# Side-chain replacements in a minibinder against the glucose-specific PTS component EIICBA

The target, from the PTS system glucose-specific EIICBA component of Lactobacillales, has the sequence: MGMFDFLKKDNKKENNAAAKLFAPANGTVVAIEEVADPVFSQKMMGDGFAVIPTDGKIYSPVTGKIVSVFPTKHAIGIELPNGVEVLLHMGLDTVELNGGPFTNSVVEGDQVTPETLVSTVDLVALEAAGKDSAMVVVFTNMDKVADFTLSGKGQASASAEIGTLTAKA

The starting design, a minibinder of 75 residues, has the sequence: MTWYKIPVKYESLEEIKETIKKRDEHAGKVFERLVKNGFVRLKKDSILEFGDDILRYFLVKQGIVSKNFKVEKVK

Predicted complex (target, then binder):
Amino acid sequence: MGMFDFLKKDNKKENNAAAKLFAPANGTVVAIEEVADPVFSQKMMGDGFAVIPTDGKIYSPVTGKIVSVFPTKHAIGIELPNGVEVLLHMGLDTVELNGGPFTNSVVEGDQVTPETLVSTVDLVALEAAGKDSAMVVVFTNMDKVADFTLSGKGQASASAEIGTLTAKA
Amino acid sequence: MTWYKIPVKYESLEEIKETIKKRDEHAGKVFERLVKNGFVRLKKDSILEFGDDILRYFLVKQGIVSKNFKVEKVK
Repeated sequence: MGMFDFLKKDNKKENNAAAKLFAPANGTVVAIEEVADPVFSQKMMGDGFAVIPTDGKIYSPVTGKIVSVFPTKHAIGIELPNGVEVLLHMGLDTVELNGGPFTNSVVEGDQVTPETLVSTVDLVALEAAGKDSAMVVVFTNMDKVADFTLSGKGQASASAEIGTLTAKA
Repeated sequence: MTWYKIPVKYESLEEIKETIKKRDEHAGKVFERLVKNGFVRLKKDSILEFGDDILRYFLVKQGIVSKNFKVEKVK
């Protein structure tokens, strides 16, 4: 890799491939510590972030492959090319809704990008059921994560870059 | 925090932890921390209780619980 290639690509480090992280929804980006669930907020399952959505169009927070879609439709697992796995958990305590608010647009094996719609979530239904709508992204294999930086909190558009992650060699 | 329950084939938390560690040593440490902090417990009739539905994902990934198992809420 030459110096000119470095200037063209911010994420071209193939051996420790940095990955960009994207807002999965239009809304407010918050740190994982701000999520109203101590398993998430205390990072028991890993580091991450969340978006408090303003609408129900949910996109992939990463480029990768869908490795799980729960039968209850509230959570989607995605593996990045660098081997890091993320879980997109849509809303808090939403497993008990048995998929009612969720219309998922992906299946296991699908390749996704930050512009790929992965779910349409009925936010009115979540509110009516008394559920927090936070769209939580956690890195579920932190032993493969060398660095995570959330570059900005606050209002963001879906598919906007909001952070970076670097996998361990 | 909403608690969920599921029957498992294990008779102790140590058995579950060791099963997880064989697959993934880091995941075994995560499980141990969840038990220590009171988010996972095992009742007498091999009923595993956990305090967040994200833990179901973790338990499925580690082969402790079936992906297709219906979650039952603790009342």

The site on the target is a hydrophobic patch formed by V39, F40, M44, M45, F70 and L87, adjoining the histidines H74 and H89. Its rim carries the acidic residues D37, E85, D93, E96, E108 and D143. The starting binder lays its third helix across the patch, with its second helix, first strand and several loops around the edges.

All structures here are computed, so every effect on binding is a prediction and not a measurement. Each mutant is built on the running best and compared with it.

## The third helix and its flanking loops

D53Q merits attention because it is predicted to impair binding to the target. In the starting design, binder D53 hydrogen-bonds to target H74 and H89 and to the backbone of V95. Glutamine is longer and uncharged, and probably fits these donors less well than a compact carboxylate. The mutant cannot be placed reliably on the target and is set aside.

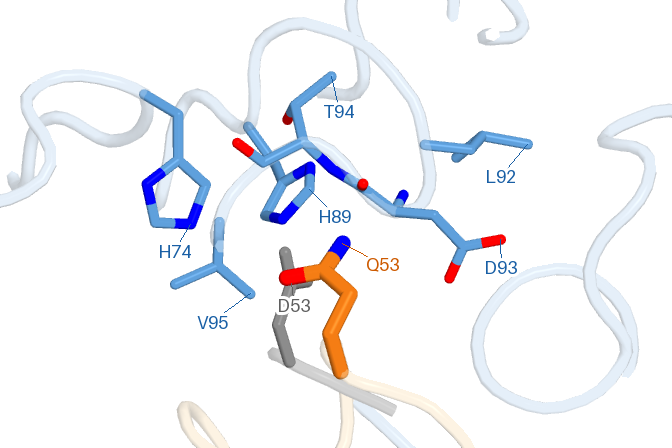
D53Q near target H74, H89 and V95, with the old side chain in gray, the new one in orange and target residues in blue. Each close-up shows one of several predicted models, with close polar atoms joined by dashes; a bond that most other predictions lack is treated as absent in the text.

The T2S/L55E mutant is predicted to bind less tightly than the running best. Binder T2 only grazes target D93 and E96, as binder L55 does target V39 and M45. No dependable pose emerges for the mutant. A carboxylate beside the hydrophobic patch is a plausible cost, although this pair does not separate the two replacements.

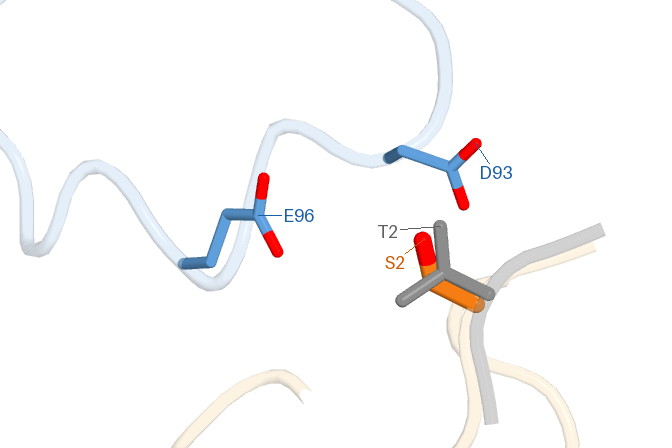
T2S beside target D93 and E96, with the mutant laid onto the earlier design's pose.

With D52S and L55I, modelled binding comes out far stronger than for the running best. Binder D52, just before the third helix, holds its negative charge close to target D37, whereas serine hydrogen-bonds to that residue. Binder I55 rests against target V39, which leucine hardly reached. The binder's N-terminal region also engages target P38 and D93, while binder D53 loses its bond to target H74. Relief of repulsion and closer packing may both contribute, and both replacements are carried forward.

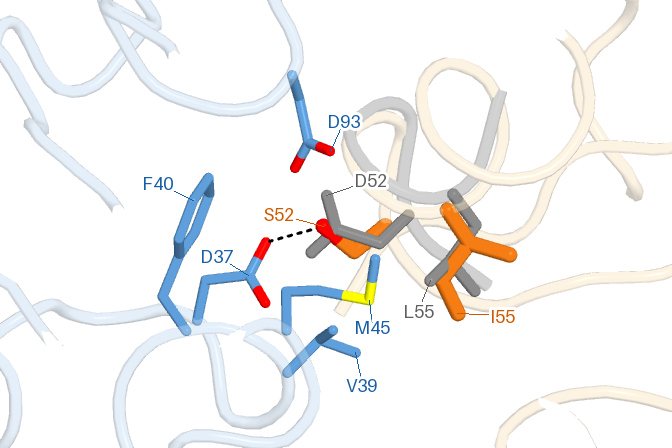
D52S and L55I with target D37, V39, F40, M45 and D93.

Carrying M1F, K61E and K73R, the modelled complex appears far less stable than the running best. Beforehand, binder M1 lies against target P38, and binder K61 and K73 form salt bridges with target E85 and E96, respectively. Reversing the charge opposite E85 is the likeliest liability, but the mutant's placement is too uncertain to show what each new side chain does.

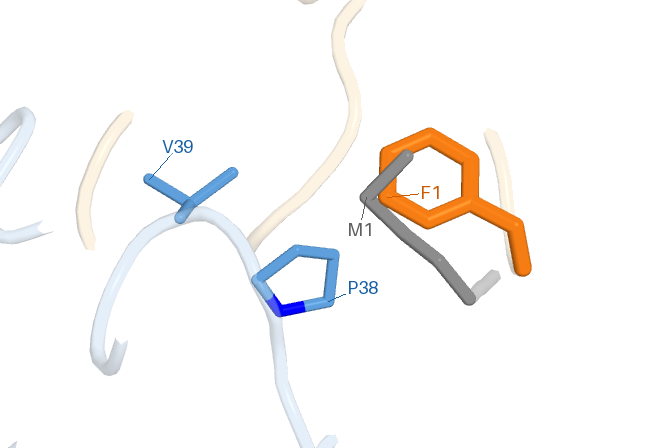
M1F beside target P38 and V39, with the mutant laid onto the earlier design's pose.

The computed verdict on F58I, K61H and K67Y is greatly reduced binding. In the running best, binder F58 contacts target M45, while the two lysines pair with target E85 and E108. Tyrosine is neutral and histidine mostly so, which would be expected to cost both salt bridges. Without a trustworthy pose, that loss cannot be weighed against the change in shape at binder position 58.

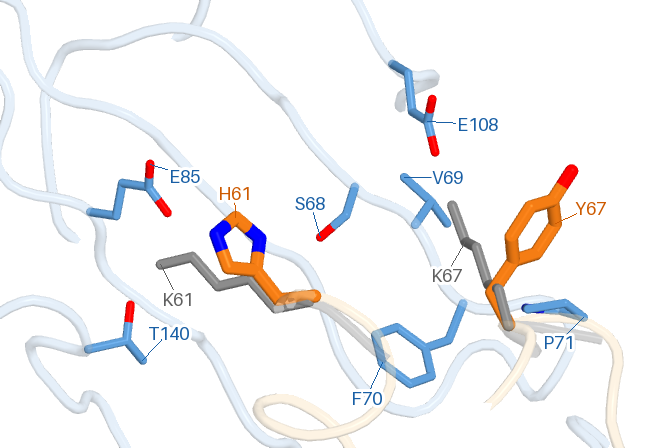
K67Y and K61H near target F70, P71, E85 and E108, with the mutant laid onto the earlier design's pose.

## The hydrophobic patch and its margins

For F58L alone, the prediction comes down to poorer binding. Leucine at this third-helix position keeps no lasting contact with the target, where phenylalanine reached target M45, and the binder adopts a different pose. In this background, the larger ring may help to seat the helix.

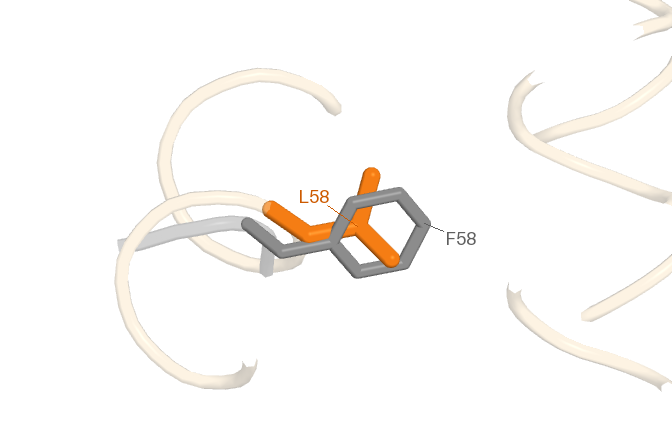
F58L, with the old binder laid onto the new pose and no target residue near enough to be drawn.

The combination of F39K, R56Q and F58L merits attention because it is predicted to improve binding greatly. In the binder's loop, K39 keeps contact with target V39 and M44 but gives up P38. Binder Q56 lies against target F70 as arginine did, and L58 only brushes target M45. Elsewhere, binder H26 gains contact with target N141 and M142, and binder D53 bonds to the backbone of target D93. Since F58L alone was unfavorable, its companions seem to offset or alter its effect. All three are carried forward.

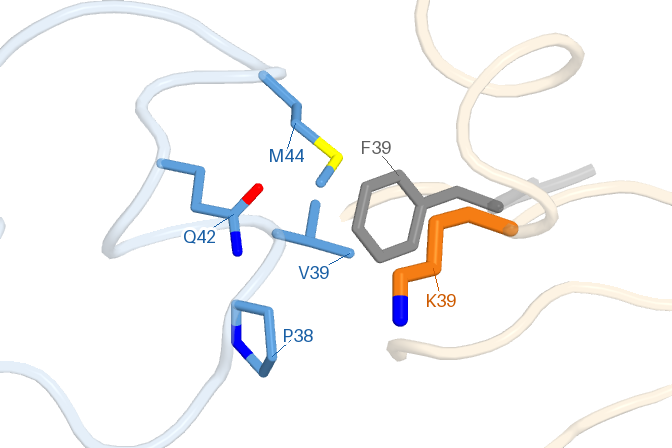
F39K with target P38, V39, Q42 and M44.

The Q56I mutant is predicted to bind about as tightly as the running best. Either side chain rests on target F70. Binder F69 gains contact with target F70 and T72, while binder Y4 loses its hydrogen bond to target D93 and gains packing against E96. These changes may cancel, and Q56 is retained.

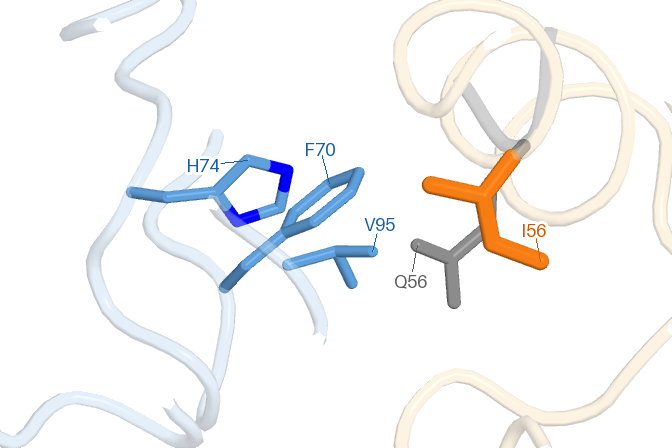
Q56I with target F70, H74 and V95.

With Y4N and N68Y, computed binding comes out far weaker than for the running best. On the binder's first strand, Y4 hydrogen-bonds to target D93 and E96 and lies against V95, whereas the shorter asparagine holds no stable contact. Binder Y68 does reach target F70 and P71, but the pose shifts. The added packing apparently fails to repay the losses, and either replacement could be responsible.

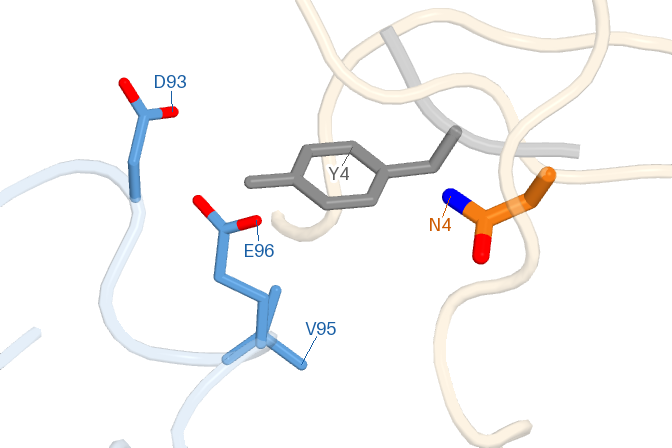
Y4N with target D93, V95 and E96.

Carrying K39F, the modelled complex appears more stable than the running best. The restored phenylalanine covers target P38 as well as V39 and M44, and its ring probably suits this nonpolar surface better than lysine. This mutant becomes the running best. It differs from the unfavorable F58L mutant only by R56Q, so glutamine is preferred to arginine when L58 is present, although their shared contact with target F70 does not explain why.

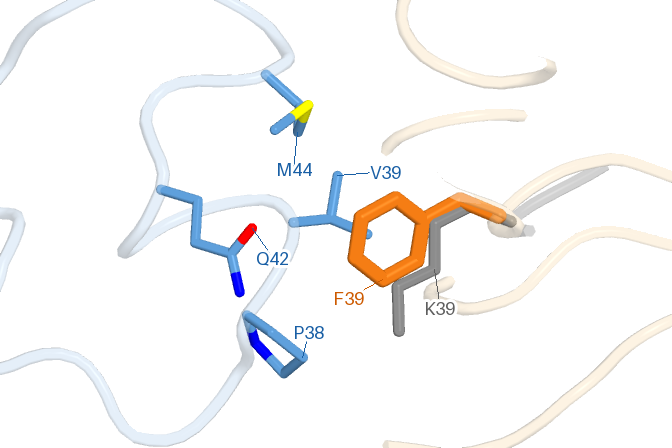
K39F with target P38, V39, Q42 and M44.

The predicted verdict on S52Q, Y57M and K70R is sharply reduced binding. Binder Q52 keeps the hydrogen bond to target D37, and binder R70 adds one to target N98. In the third helix, Y57 lies against target F70 and L87 and hydrogen-bonds to T140. Methionine keeps the hydrophobic partners but leaves T140 for target H74, A75 and H89. Losing the ring and its hydroxyl may be costly, though the replacements are not tested separately.

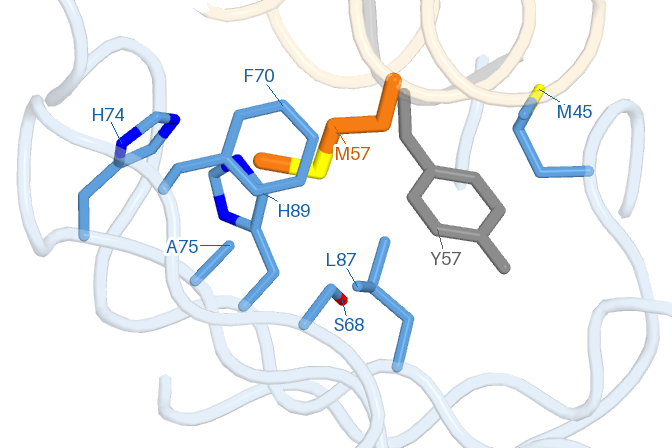
Y57M among target F70, H74, A75, L87 and H89.

## The rim of the site

For N37F, the prediction comes down to unaffected binding. Asparagine and phenylalanine at this position in the binder's second helix both touch target M44. The larger ring finds no additional partner, which may explain the lack of benefit, and N37 stays.

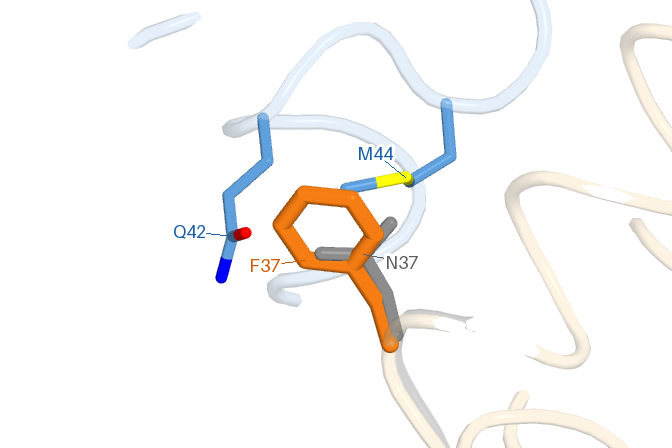
N37F with target Q42 and M44.

The pairing of T2S and N37D merits attention because it leaves predicted binding about where it was. Binder S2 keeps the backbone hydrogen bond to target D93 but loses the side-chain one, and binder D37 still touches target M44. Some second-helix contacts lapse without evident cost. Neither replacement is kept, but the tolerance of serine here points tentatively to L55E as the burden in T2S/L55E.

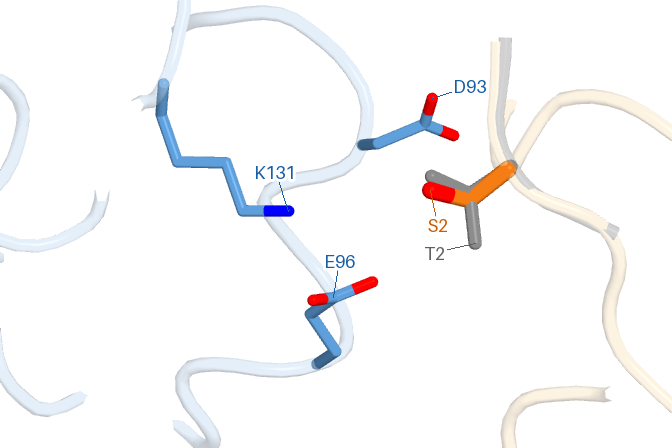
T2S with target D93, E96 and K131.

The Y4S mutant is predicted to bind far less tightly than the running best. Serine keeps none of the tyrosine's contacts with target D93, V95 and E96. Binder T2 also loses a hydrogen bond to target D93, and binder D53 loses bonds to target H89 and D93. This single replacement isolates position 4 and suggests that the tyrosine's reach supports the neighboring polar network, consistent with the mutant containing Y4N.

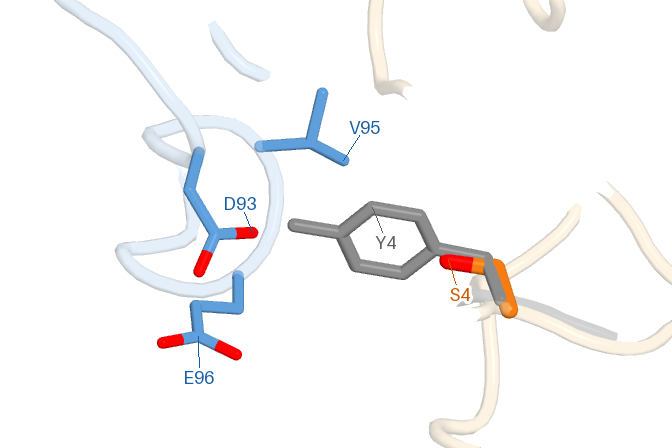
Y4S with target D93, V95 and E96.

With H26S, modelled binding comes out much weaker than for the running best. From the binder's second helix, H26 lies against target N141, M142 and D143. Serine makes no persistent contact, and the binder takes a different pose. The bulk of the imidazole ring probably helps to brace this edge of the interface.

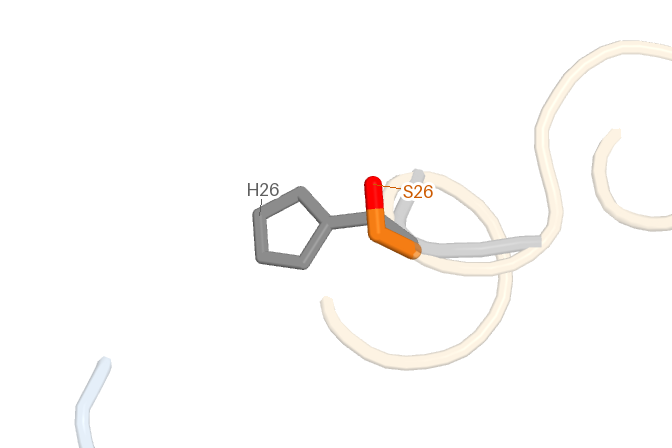
H26S, with the old binder laid onto the new pose and no target residue near enough to be drawn.

Carrying N68L, the computed complex appears much less stable than the running best. Binder N68 only skims target P71, so its direct contact does not explain the result. Leucine finds no regular partner, the pose shifts, and binder M1 and T2 lose interactions with target P38 and D93. Asparagine may support a loop conformation that leucine disfavors.

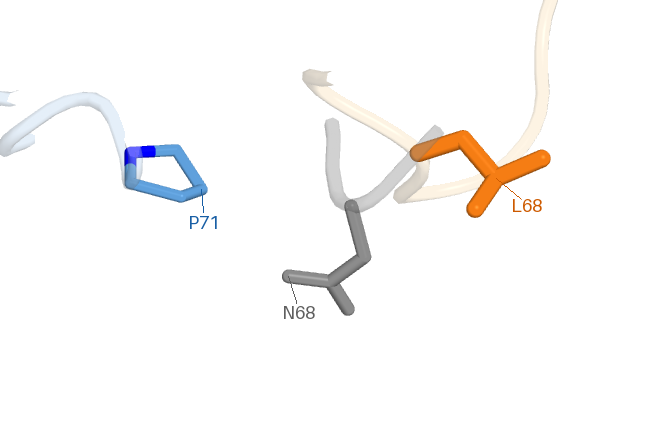
N68L with target P71.

## The helix face over the histidines

The computed verdict on D53Y, I55L and Y57N is greatly reduced binding. In the running best, binder D53 hydrogen-bonds to target H89 and to the backbone of D93, T94 and V95. In the mutant's different pose, neither Y53 nor N57 stays in touch with the target, and binder L55 meets target M45 in place of V39. The third helix seems to lose polar and aromatic anchors together.

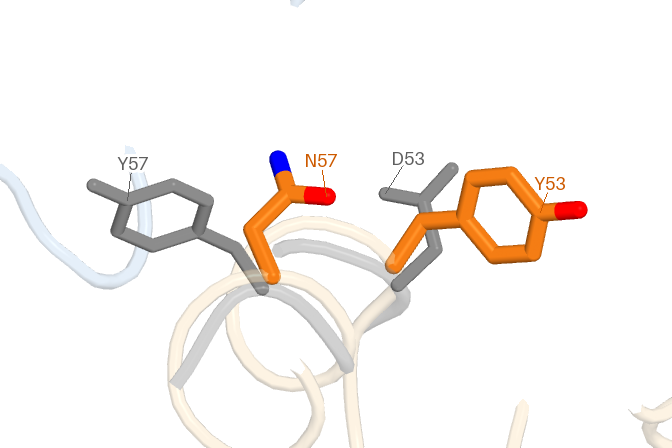
D53Y and Y57N, with the old binder laid onto the new pose and no target residue near enough to be drawn.

For D53W with K61F, the prediction comes down to much poorer binding. Binder W53 lies against target H89, L92 and D93 without the aspartate's hydrogen bonds, and binder F61 cannot form the salt bridge to target E85. The pose shifts. Aromatic bulk appears a poor substitute for these polar interactions, though the share of each replacement is unknown.

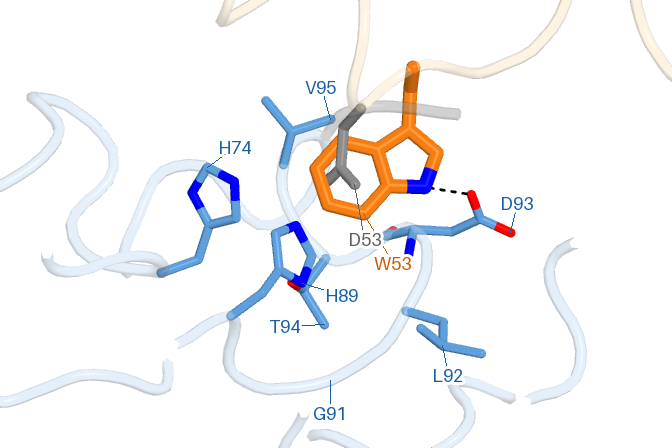
D53W with target H74, H89 and the segment from G91 to V95.

## The interface as a whole

The best design overall has the sequence: MTWYKIPVKYESLEEIKETIKKRDEHAGKVFERLVKNGFVRLKKDSILEFGSDIIQYLLVKQGIVSKNFKVEKVK

It carries D52S, L55I, R56Q and F58L, with position 39 returned to phenylalanine. It is predicted to bind far better than the starting design, and its interface is modelled with confidence.

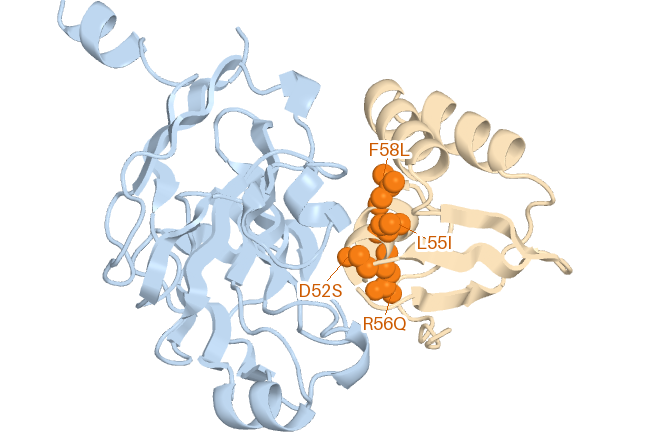
The final complex, with the target in pale blue, the binder in pale orange and side chains that differ from the start as orange spheres.

The predictions favor a binder that covers the hydrophobic patch with nonpolar and aromatic side chains. Binder I54, which is never varied, sits centrally against target V39, F40, M45 and L87. Around it, binder F39 covers target P38, V39 and M44, binder I55 meets target V39, and binder Y57 spans target F70, L87 and T140. With leucine at binder position 58, glutamine or isoleucine serves at 56.

Beside the patch, the models favor a compact carboxylate at binder position 53, facing target H89 and the backbone from D93 to V95. At the acidic rim, they favor a binder with tyrosine at 4, histidine at 26, a small neutral hydrogen-bond donor at 52, and lysines at 61, 67 and 73. The evidence for positions 52, 55 and 57 and for the lysines comes only from combined replacements.

Binder position 37 tolerates quite different side chains. The predictions argue against placing negative charge opposite target D37 or E85, shortening binder Y4 or H26, or exchanging binder D53 for a larger neutral residue. They also favor keeping binder N68, whose slight contact with the target understates its sensitivity to replacement.